# Mutating a helical minibinder against UPF0235 protein BN140_2307

The target was BN140_2307, a UPF0235 protein from Methanomicrobiales, or possibly one domain of it. Its binding site combined a stretch of β-strands, nearby loops and arginine-bearing helices.

Target sequence: MESYADAVTETGSGVTILLDVTAGARRTSFPAGYNEWRKSIRCQVAAPAVDGKANRAIIDLIAETFGVSRADVSIISGHTSTSKTVAISGLSKPEILKLLSASGA

The starting 93-residue minibinder: SEARAQFEELLAQHIENVKQFQALEDRLAETDDPEERERIREQIRVLAARAQELLQRAEELRAQHPENEELFSAFIFNIMDARQAMEEARRAR

All structures and binding outcomes here were predicted by computation, not measured.

Initially, binder helix 1 ran from the target's T11 and G12 loop, past strand residue I76, to R56 and R70. Helix 3 met target S77, G78 and H79. Each candidate was made from the incumbent, the best design so far, and compared with it.

## E8R and K19I

Together, E8R and K19I in helix 1 were predicted to be very harmful. Binder E8 and K19 had hydrogen-bonded to the backbones of target G12 and A71, respectively. The candidate could not be placed reliably on the target, and neither mutation could be blamed individually.

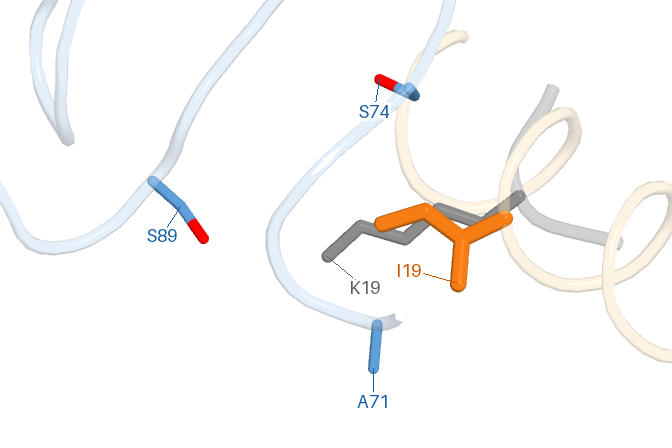
K19I near target A71, S74 and S89, with the old side chain gray, the new one orange and target residues blue. Each close-up shows one of several predicted models, with close polar atoms joined by dashes; the text follows the consensus of the predictions, so the two can differ.

## D81L

D81L, in helix 3, came out as harmful in the prediction. The aspartate had packed against target S77 and G78 and hydrogen-bonded to G78 and H79. Leucine only grazed S77 and G78, and its side chain cannot form hydrogen bonds, suggesting that this loop preferred a polar partner.

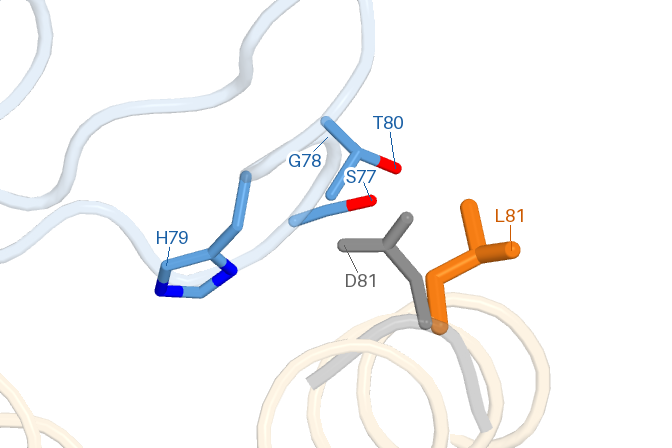
D81L beside target S77, G78, H79 and T80.

## V18F

The prediction for V18F in helix 1 was strongly harmful. Valine had lightly touched target S74, I75 and H79, whereas phenylalanine left no dependable binding arrangement. The ring may have been too large for the space.

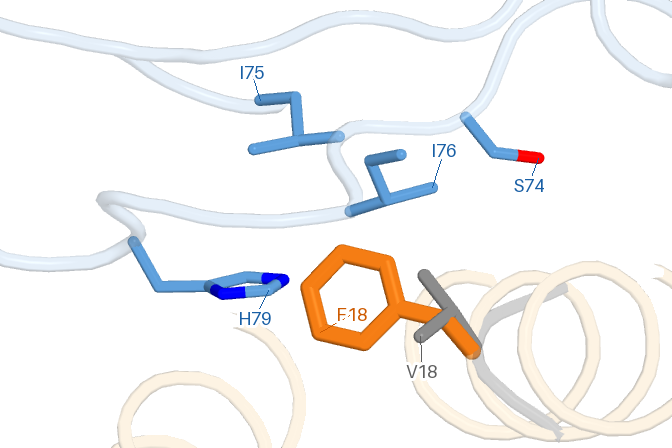
V18F laid onto the earlier design's pose, near target S74, I75, I76 and H79.

## F21L

F21L in helix 1 was predicted to be harmless but no improvement, so it was not kept. Both side chains merely brushed target H79, which may explain the tolerance. Binder Q22 lost contacts with target S74 and I75 at no evident cost.

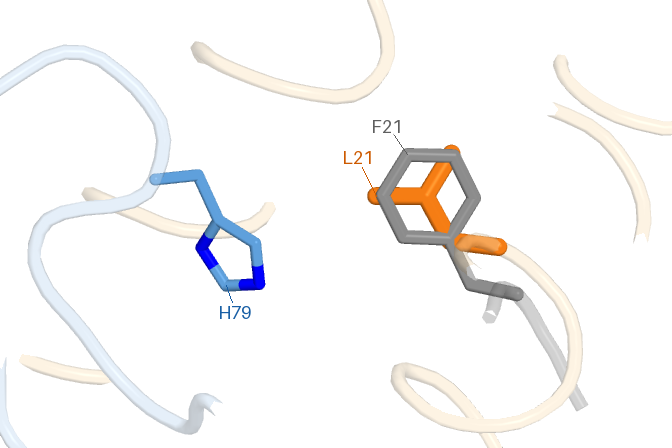
F21L next to target H79.

## L11V

Shortening a helix 1 side chain with L11V was predicted to be harmful. Leucine had rested against target T11, but valine made no lasting contact, and binder E8 lost its hydrogen bond to target G12. Leucine's reach probably helped seat this end of the helix.

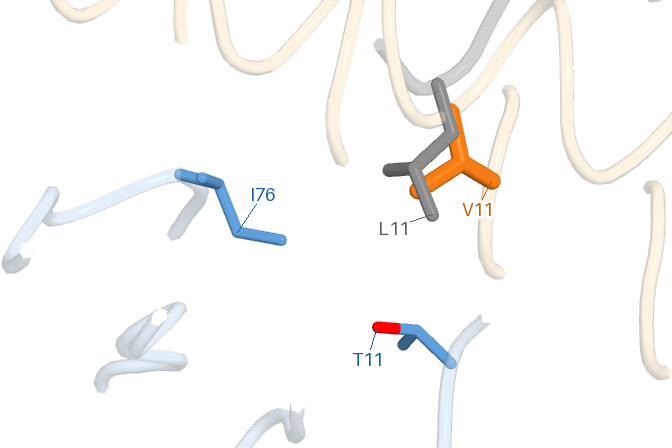
L11V with target T11 and I76.

## I15P

I15P was computed to be severely harmful. Isoleucine had packed against target A87, while the candidate had no reliable placement. Proline lacks the backbone amide hydrogen that helices depend on, so it may have distorted helix 1 as well as removing that packing.

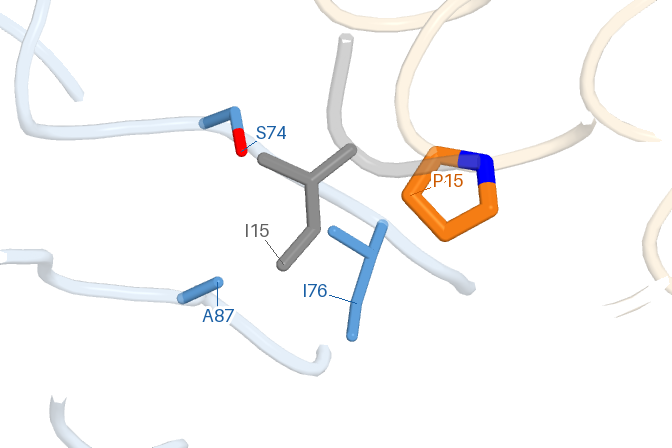
I15P near target S74, I76 and A87.

## A29L

A29L, late in helix 1, was predicted to be helpful, and this candidate became the incumbent. Alanine had scarcely reached target R56, whereas leucine packed against D51, K53 and R56. Lysine and arginine carry their charges on hydrocarbon stems, which likely offered leucine a nonpolar surface.

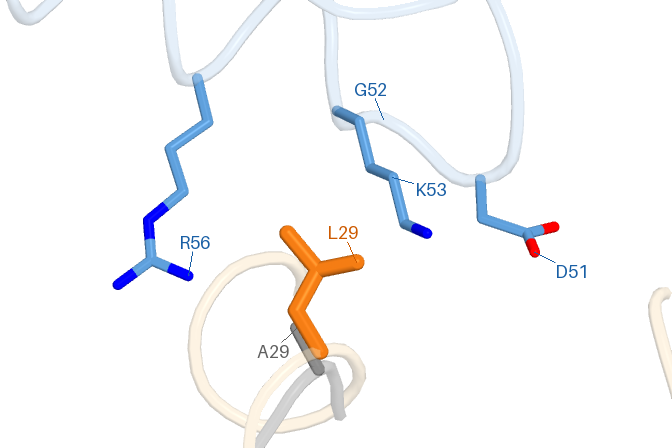
A29L among target D51, G52, K53 and R56.

## E25A

Also in helix 1, E25A earned a helpful prediction and was carried forward with A29L. Glutamate had only skimmed target G52, and alanine made no steady contact. Binder V18 now packed against target I76, although binder Q22 lost its contacts with target V73, S74 and I75. Removing an unpaired charge may have let the helix settle differently.

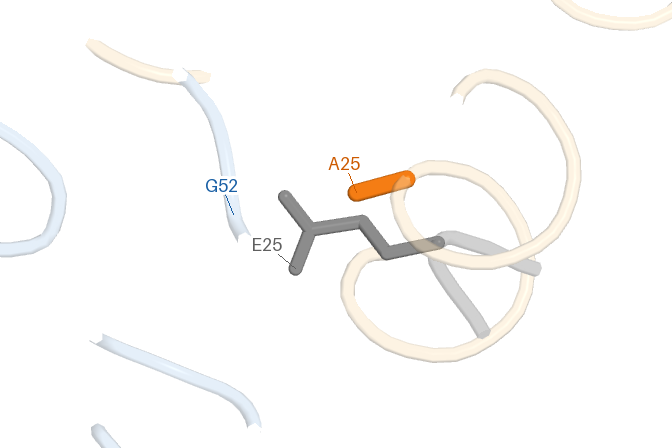
E25A beside target G52.

## I15M

The modeling marked I15M in helix 1 as very harmful. Methionine still met target A87, and binder D81 gained contacts, but binder V18 lost its packing against target I76. Taken with the proline result, this suggested that the position favored isoleucine's compact, branched shape.

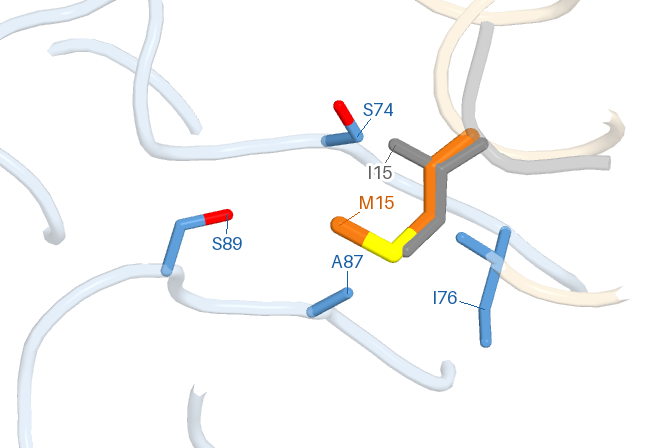
I15M near target S74, I76, A87 and S89.

## N78L

In helix 3, N78L was predicted to be helpful and joined the incumbent. Both side chains packed against target S77, and binder D26 lost its salt bridge to target R56, so the contacts did not explain the gain. Leucine may simply have been easier to bury than a polar amide.

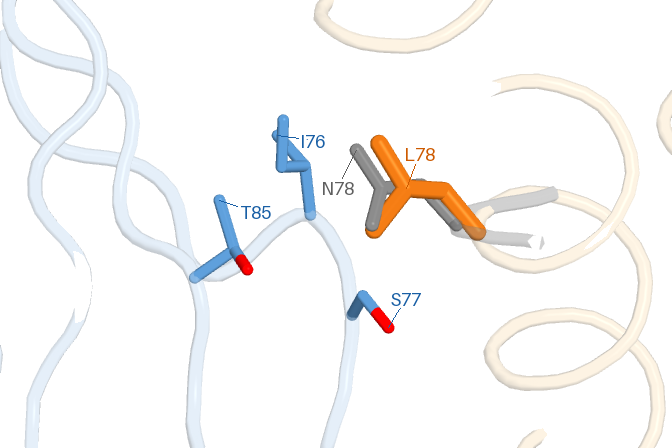
N78L facing target I76, S77 and T85.

## L78S and A85N

Pairing L78S with A85N in helix 3 gave a strongly harmful prediction. Serine traded packing against target S77 for a hydrogen bond to the I76 backbone, while asparagine kept alanine's contact with target H79. Binder H14 and F21 stopped packing against target I76 and H79, respectively. Those losses may have mattered, but neither mutation was tested alone.

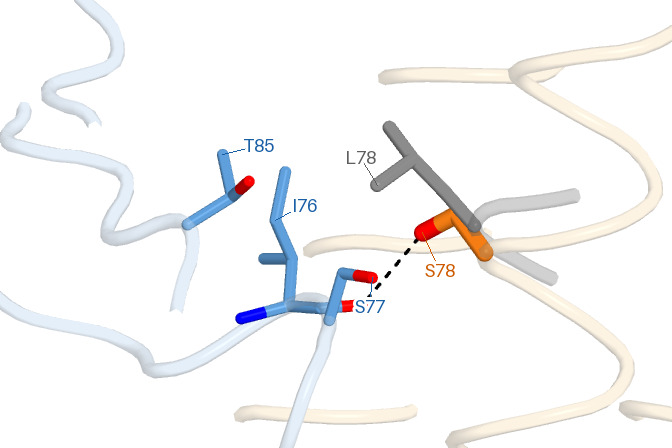
L78S with target I76, S77 and T85.

## Q22W and L78T

Q22W in helix 1, combined with L78T in helix 3, was predicted to be highly harmful. Position 22 left target I59 to pack against and hydrogen-bond with H79, and threonine touched target I76, S77 and T85. Despite further gains elsewhere, binder H14 lost its hold on target I76, as did binder F21 on target H79. The pair apparently displaced contacts worth more than those it added.

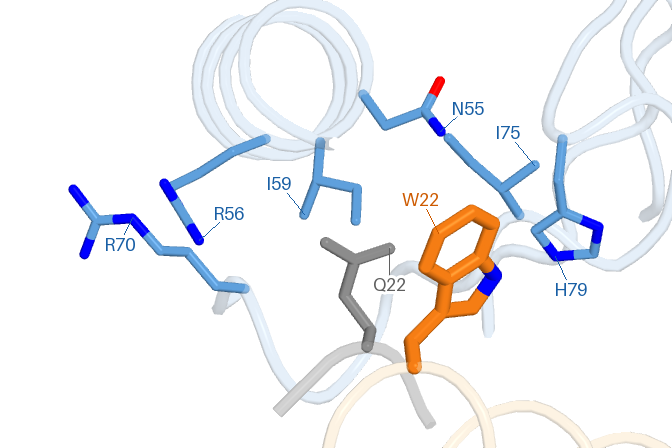
Q22W amid target R56, I59, I75 and H79.

## E8K

Reversing a helix 1 charge with E8K was computed to be very harmful. Glutamate had packed against target T11 and G12 and hydrogen-bonded to the G12 backbone, while lysine found no stable partner. A carboxylate can accept a hydrogen bond from a backbone amide, which lysine and the earlier arginine cannot, and that may have been the difference.

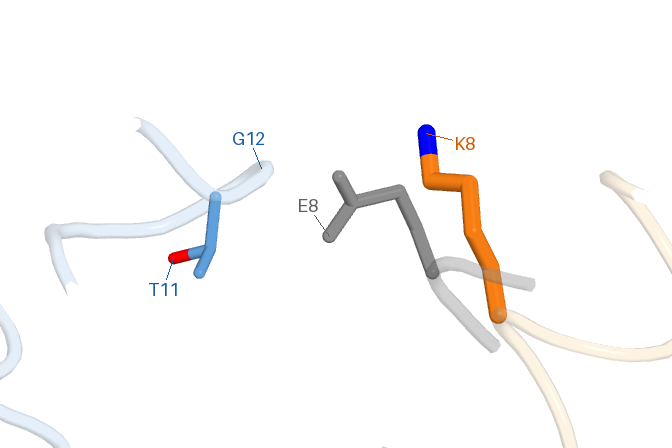
E8K at target T11 and G12.

## E30D and L55A

E30D in helix 1 and L55A in helix 2 were jointly predicted to be helpful, and both were kept. The shorter aspartate preserved glutamate's salt bridge to target R56, while binder position 55 had no steady target contact before or after. Binder L78 gained packing against target I76, and binder D81 against target S77. The helices may have shifted, though the credit could not be divided.

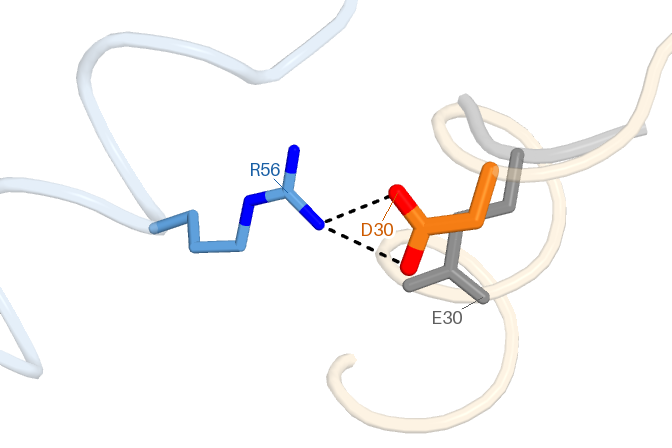
E30D beside target R56.

## Q22N and A49E

For Q22N in helix 1 with A49E in helix 2, the prediction was severely harmful. Asparagine still met target I59, and neither residue at binder position 49 engaged the target. However, binder H14 and D26 lost packing against target I76 and R56, respectively, and binder D81 swapped packing for a hydrogen bond at target S77.

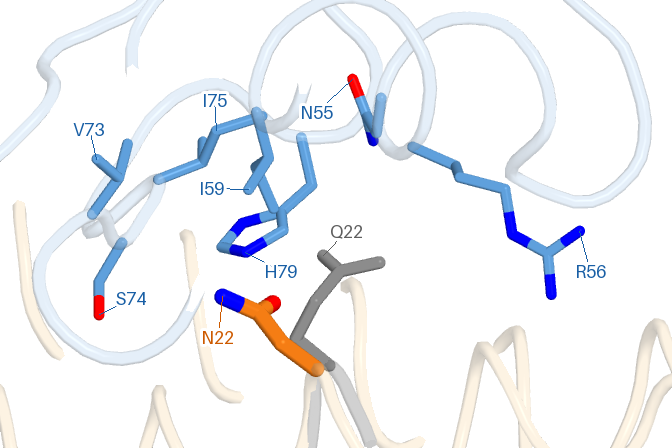
Q22N near target R56, I59, V73, S74 and I75.

## Q22N

On its own, Q22N was also predicted to be severely harmful. The same contacts changed, so A49E was not needed for the damage. Asparagine is one methylene shorter than glutamine, and maintaining contact with target I59 may have pulled helix 1 out of its favored position.

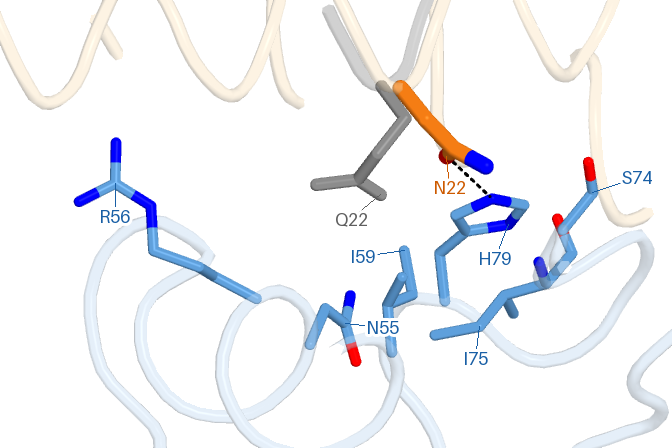
Q22N with target N55, R56, I59 and I75.

## A63G

A63G in helix 2 appeared harmless in the modeling, with no gain, and the incumbent stayed. Neither residue made steady contact with the target. Glycine tends to weaken helices, but predicted binding was about the same.

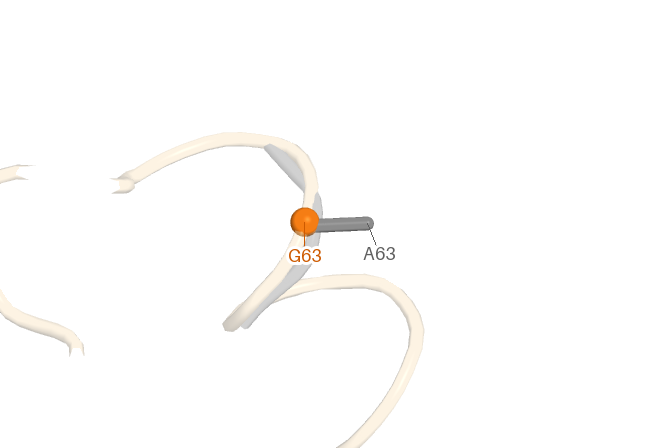
A63G, with no target residue close enough to draw.

## D26Y

D26Y in helix 1 was predicted to be very harmful. Tyrosine kept the packing against target R56 and added I59, but gave up aspartate's salt bridge to target R70. Binder H14 also lost packing against target I76, while binder Q22 regained strand contacts. The aromatic ring seemingly could not make up for the lost charge pairing.

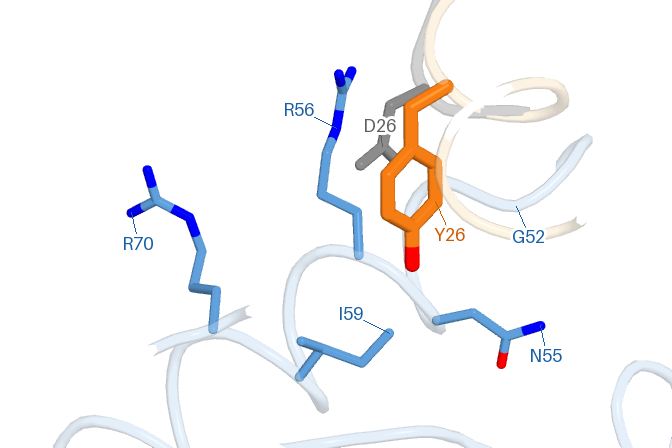
D26Y among target R56, I59 and R70.

## The final design: E25A, A29L, E30D, L55A and N78L

The best design overall carried these five mutations. It had a confidently modeled interface and was predicted to bind far better than the starting design.

Final sequence: SEARAQFEELLAQHIENVKQFQALADRLLDTDDPEERERIREQIRVLAARAQELAQRAEELRAQHPENEELFSAFIFLIMDARQAMEEARRAR

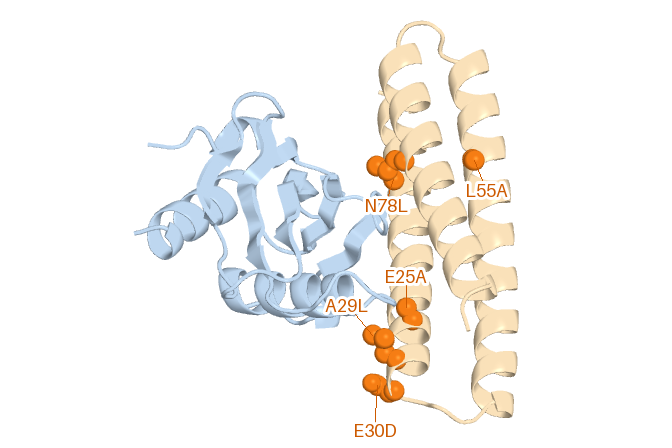
The final complex, with the target pale blue, the binder pale orange and side chains that differ from the start as orange spheres.

## What this target wants from a binder

Helix 1 carried most of the interface, and the predictions favored acidic residues toward both of its ends. Binder E8 bonded to the target's G12 backbone, while binder D26 and D30 paired with target R70 and R56.

Between those ends, they favored closely fitted side chains: binder L11 against target T11, I15 against target A87, H14 and V18 against target I76, and a full-length glutamine at 22 against target I59. Alanine was preferred to glutamate at 25, and leucine at 29 reached target D51, K53 and R56. On helix 3, the predictions favored leucine at 78 over target I76 and S77, and aspartate at 81 beside the target's G78 backbone.

They argued against a positive charge at binder position 8, shorter side chains at 11 or 22, proline or methionine at 15, aromatic rings at 18 or 26, and leucine at 81. Many candidates predicted to be harmful also lost the packing of binder H14 against target I76, so that contact looked worth preserving, although H14 itself was never mutated.